# Mutating an antibody against aspartate kinase

The target is aspartate kinase from Alphaproteobacteria, possibly a single domain of it: MMKQNKPVRERRAMLAGMKPAPCTGSYVFCSTTDQEVIVAARERALAVFHEQEGVSFVLAKDVAVELGFDASMPMSRIVLGVYSALDGVGLTAGVATALAELGIPCNMIAAYHHDNVFIPEEMKELALSVLEALQYASSSIDGAE

The starting antibody Fv, with heavy (HC) and light (LC) chains each numbered sequentially: VH: QVQLQESGPGLVKPSETLSLTCTVSGFTGDLSLDHWVRQAPGKGLEWLGVIFDGGDTHYNTPFTSRLTISVDTSKNQFSLKLSSVTAADTAVYYCARRDIYAMSHWGQGTLVTVSS VL: EIVLTQSPDFQSVTPKEKVTITCRASQSVRALLHWYQQKPDQSPKLLIKHAITLESGIPSRFSGSGSGTDFTLTINSLEAEDAATYYCQQLYSNQPTFGQGTKLEIK

All structures and changes in binding described here are predicted, and none has been measured.

## The first heavy-chain loop

The first variant changes HC leucine 31 to lysine and is predicted to bind more weakly than the start. HC Leu31, in CDR-H1, only grazes the target's Arg12, Ala137 and Ser138. The lysine variant cannot be placed reliably on the target, so the cause is uncertain, but a positive charge may be unwelcome beside Arg12.

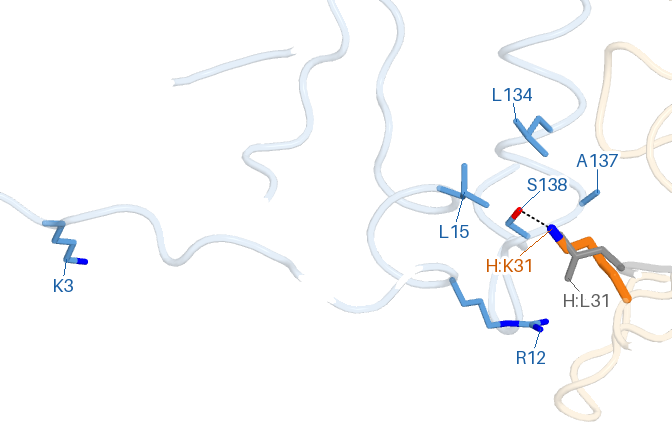
HC leucine 31 (gray) to lysine (orange), with target residues including Arg12, Ala137 and Ser138 in blue. Each close-up shows one of several predicted models, with close polar atoms joined by dashes; the text follows the consensus of the predictions, so the two can differ.

Changing HC leucine 33 to threonine, again in the starting design, is predicted to impair binding severely. The leucine rests against target Tyr136 and Ala137. There is no dependable structure for the variant, though the shorter, more polar threonine probably covers that surface poorly. Leucine stays.

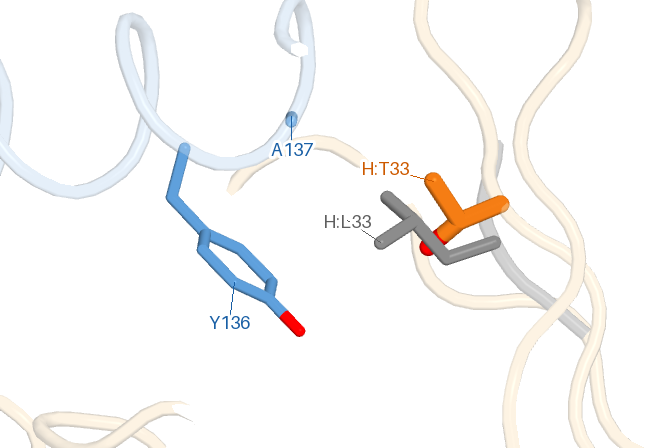
HC leucine 33 to threonine, beside target Tyr136 and Ala137.

Mutating HC leucine 31 to phenylalanine is predicted to improve binding. Where leucine made only glancing contact, the ring lies against target Arg12, Leu15, Leu134, Ala137 and Ser138. A larger, uncharged side chain seems able to reach hydrophobic surface that leucine leaves open. This becomes the best design so far.

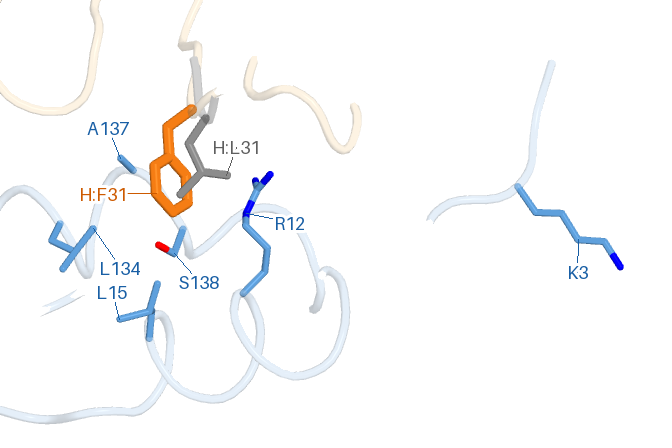
HC leucine 31 to phenylalanine, among target Arg12, Leu15, Leu134, Ala137 and Ser138.

## Along the target's helices

In CDR-L1, LC alanine 31 to methionine brings a further predicted gain. Alanine touches target Leu126 and forms a backbone hydrogen bond with Ser129. Methionine preserves both and also reaches Glu125, so its long, flexible side chain probably helps by covering more of the helix. The mutation is carried forward.

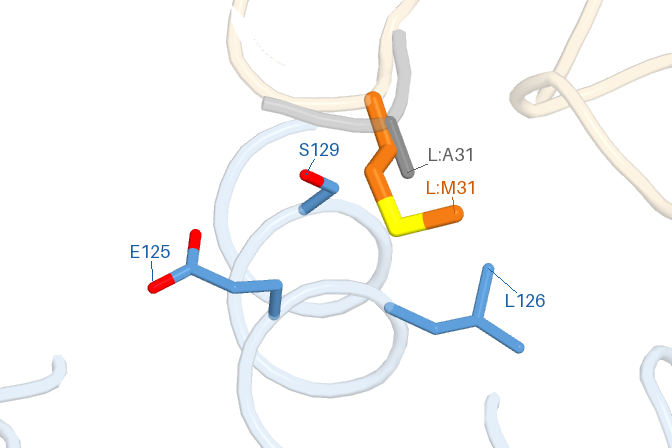
LC alanine 31 to methionine, with target Glu125, Leu126 and Ser129.

The next variant combines HC aspartate 30 to asparagine, HC phenylalanine 52 to methionine and HC tyrosine 101 to alanine. It is predicted to bind far more weakly and is set aside. HC position 30 loses its backbone hydrogen bond to target Arg12, while position 52 holds on to target Tyr136 but gives up Ser139.

In CDR-H3, HC Tyr101 hydrogen-bonds to the backbone of target Ala98 and nestles against Ala98, Glu101, Leu102 and Val130. Alanine retains none of this. Losing the ring and its hydroxyl is a plausible cause, but the three mutations cannot be judged separately.

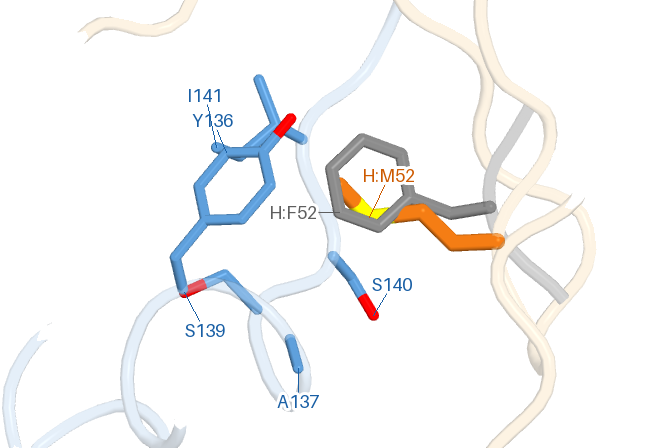
HC phenylalanine 52 to methionine, near target Tyr136, Ser139 and Ile141.

Changing LC threonine 53 to tyrosine, in CDR-L2, leaves predicted binding about the same. Both residues touch target Leu102, and tyrosine adds a hydrogen bond to the backbone of Glu101. That bond may merely replace one made with water. Threonine is retained.

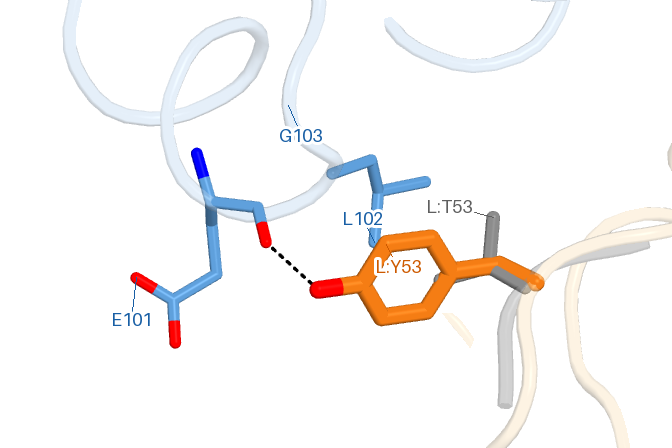
LC threonine 53 to tyrosine, next to target Glu101 and Leu102.

## Around the target's Tyr136

In CDR-H2, HC histidine 58 to lysine is expected to make little difference. Lysine settles against target Tyr136, which histidine only brushes. Meanwhile, HC Ile100 trades contact with target Ala133 for Ala98 and Ala137. The added contacts bring no evident benefit, and the mutation is not kept.

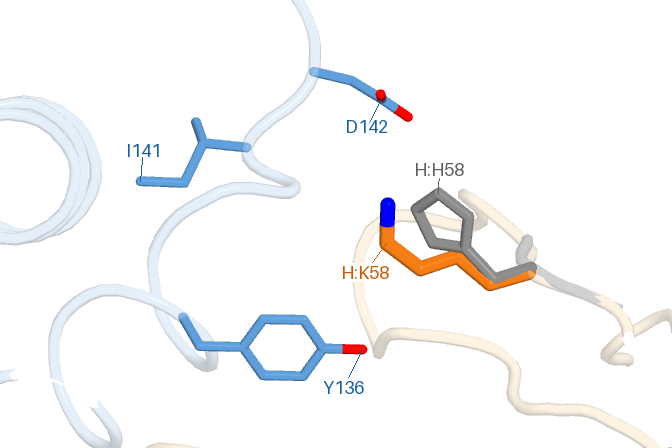
HC histidine 58 to lysine, with target Tyr136, Ile141 and Asp142.

Together, HC phenylalanine 52 to tyrosine, HC histidine 58 to alanine and HC isoleucine 100 to asparagine produce a large predicted loss. In the best design so far, HC Phe52 meets target Tyr136 and Ser139, HC His58 skims Tyr136, and HC Ile100 sits on Ala133 and Leu134. The variant yields no trustworthy structure. A polar asparagine could be costly on that hydrophobic patch, though the other mutations may contribute. All three are dropped.

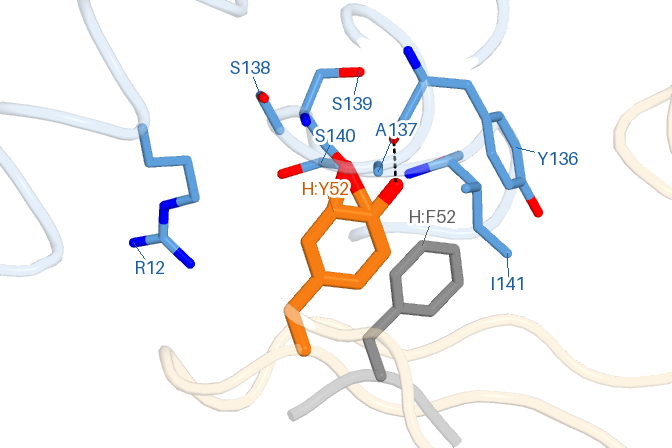
HC phenylalanine 52 to tyrosine, with target Arg12 and the stretch from Tyr136 to Ile141.

Another variant joins HC phenylalanine 31 to leucine with HC arginine 98 to glutamine and LC serine 93 to asparagine. It is expected to hurt binding. HC Leu31 keeps only Arg12 among the ring's target partners, and HC Gln98 loses arginine's contact with Tyr136. LC Asn93 just reaches that tyrosine, where serine had no lasting contact.

Elsewhere, HC Asp30 and LC Met31 lose their backbone hydrogen bonds, LC His50 gains a hydrogen bond to target Ser129, and HC Ile100 shifts from target Ala133 to Ala137. Thinner heavy-chain packing may explain the loss, but no single mutation can be blamed. The best design so far stands.

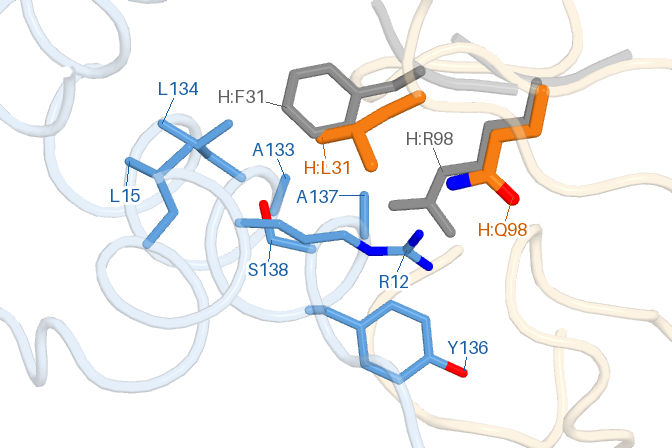
HC phenylalanine 31 to leucine and HC arginine 98 to glutamine, with target Arg12, Leu134, Tyr136 and Ala137.

In CDR-L3, LC asparagine 94 to lysine is predicted to be roughly neutral. A faint contact with target Tyr136 gives way to an equally faint one with Glu145. Although the charges are complementary, no salt bridge appears, perhaps because this end of the target is mobile. Asparagine stays.

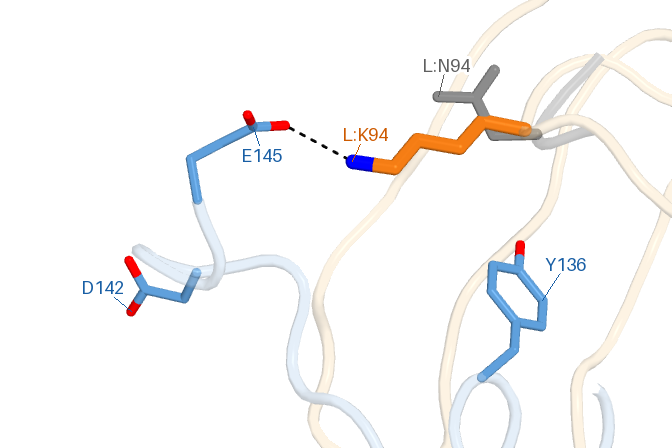
LC asparagine 94 to lysine, near target Tyr136, Asp142 and Glu145.

## Near the target's Arg12 and Leu126

Combining HC phenylalanine 31 to leucine, LC leucine 32 to serine and LC threonine 53 to isoleucine gives a variant predicted to bind more tightly. HC Leu31 touches target Arg12 and Ser138 but gives up Leu134 and Ala137. LC Ser32 replaces leucine's packing against target Ser129 and Ala133 with a backbone hydrogen bond to Ser129. LC Ile53 spans target Leu102 and Leu126, where threonine reached only Leu102.

Other residues adjust too. LC Arg30 picks up target Leu128, and LC His50 gains a hydrogen bond to Ser129 while leaving Leu102. LC Met31 loses its backbone bond to Ser129, and HC Tyr101 no longer presses against Glu101.

Isoleucine bridging two leucines is an appealing explanation, but no variant tests it alone. All three mutations enter the best design so far, showing that a combination can succeed even when it undoes an earlier gain.

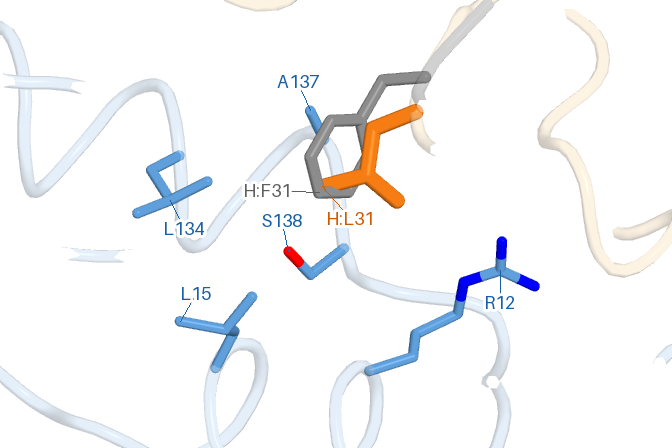
HC phenylalanine 31 to leucine, among target Arg12, Leu134, Ala137 and Ser138.

Changing HC aspartate 53 to glutamine has little predicted effect. The CDR-H2 aspartate lies against target Arg12 and forms a salt bridge with it, whereas glutamine finds no stable partner. New contacts from HC Leu31 to target Ala137 and from HC Asp56 to target Ile141 may compensate, or the bridge may be worth little. Aspartate remains.

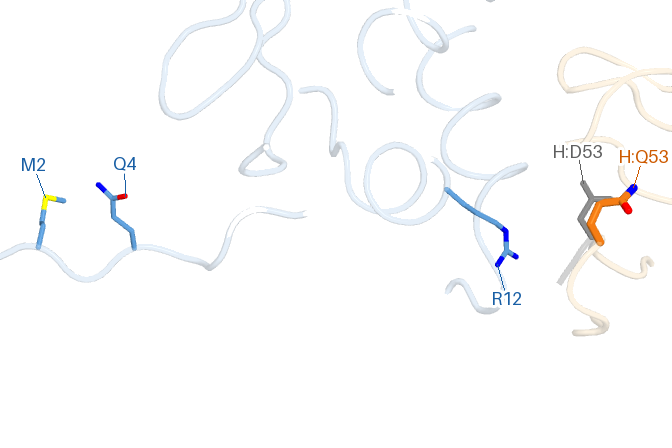
HC aspartate 53 to glutamine, with target Met2, Gln4 and Arg12.

## The second loop of each chain

HC aspartate 56 to threonine is expected neither to help nor to hurt. Either side chain leans on target Ser140, in a loop, which suggests that this contact does not need a negative charge. The mutation is left out.

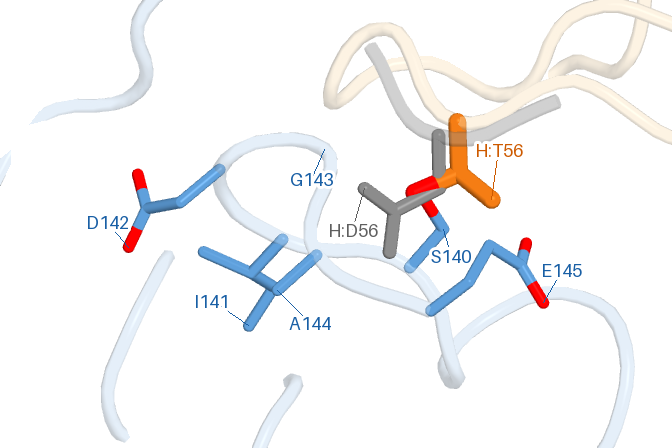
HC aspartate 56 to threonine, beside the target segment from Ser140 to Glu145.

With HC phenylalanine 52 to tryptophan, predicted binding is essentially unchanged. Tryptophan stays against target Tyr136 and hydrogen-bonds to the backbone of Tyr136 and Ala137, but loses the contact with Ser139. These effects may cancel, and phenylalanine keeps its place.

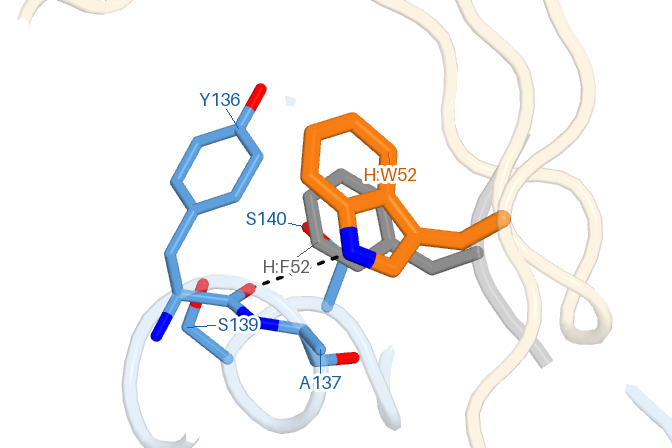
HC phenylalanine 52 to tryptophan, with target Tyr136, Ala137 and Ser139.

A variant carrying LC histidine 50 to valine is predicted to bind about as well as the best design so far. Histidine touches target Leu126, Ser129 and Val130 and hydrogen-bonds to Ser129, while the smaller valine keeps only Leu126. Its neighbors may make up the difference: LC Arg30 gains a salt bridge to target Glu125, LC Ile52 reaches Leu126, and the backbone bond to Ser129 passes from LC Ser32 to LC Met31. Histidine is retained.

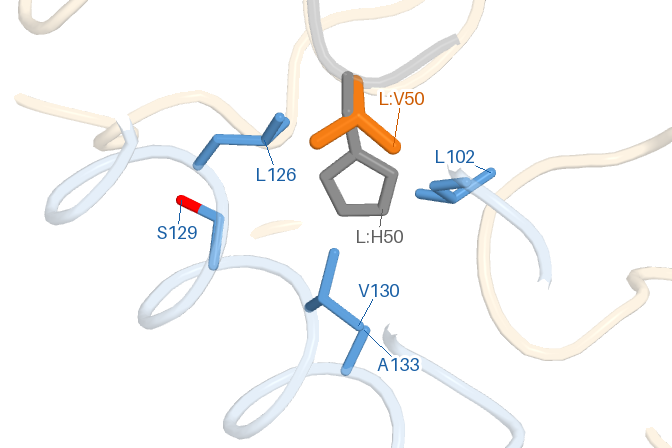
LC histidine 50 to valine, facing target Leu126, Ser129 and Val130.

## The whole interface

The best design overall carries LC alanine 31 to methionine, LC leucine 32 to serine and LC threonine 53 to isoleucine, with HC position 31 back at its original leucine. It is predicted to bind far more tightly than the start, and its interface is modelled with confidence.

Its sequence is: VH: QVQLQESGPGLVKPSETLSLTCTVSGFTGDLSLDHWVRQAPGKGLEWLGVIFDGGDTHYNTPFTSRLTISVDTSKNQFSLKLSSVTAADTAVYYCARRDIYAMSHWGQGTLVTVSS VL: EIVLTQSPDFQSVTPKEKVTITCRASQSVRMSLHWYQQKPDQSPKLLIKHAIILESGIPSRFSGSGSGTDFTLTINSLEAEDAATYYCQQLYSNQPTFGQGTKLEIK

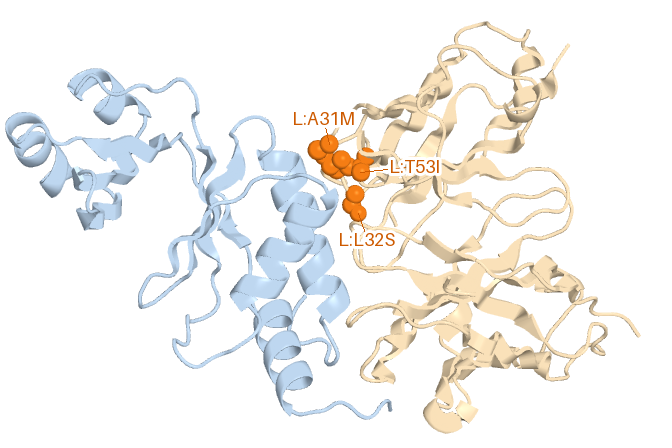
The final complex, with the target in pale blue, the binder in pale orange and side chains that differ from the start as orange spheres.

The predictions favor a binder that covers the target's helices with hydrophobic side chains. On the heavy chain, that means leucine at 33 against target Tyr136 and Ala137. It probably also means isoleucine at 100 on Ala133 and Leu134, tyrosine at 101 by Ala98 and Leu102, and arginine at 98 on Tyr136, although these were changed only in combinations. HC position 52 accepts phenylalanine or tryptophan. HC position 31 suits a hydrophobic residue, with phenylalanine ahead of leucine when compared alone.

On the light chain, the predictions favor methionine at 31 against target Glu125 and Leu126 and, as part of a combination, serine at 32 by Ser129 with isoleucine at 53 across Leu102 and Leu126. HC positions 53, 56 and 58 and LC positions 50 and 94 tolerate the single mutations tried, and an extra hydrogen bond does not guarantee a predicted gain. The changes to avoid are lysine at HC 31 beside target Arg12, a small polar residue at HC 33 and, more tentatively, stripping hydrophobic bulk from HC 100 or 101.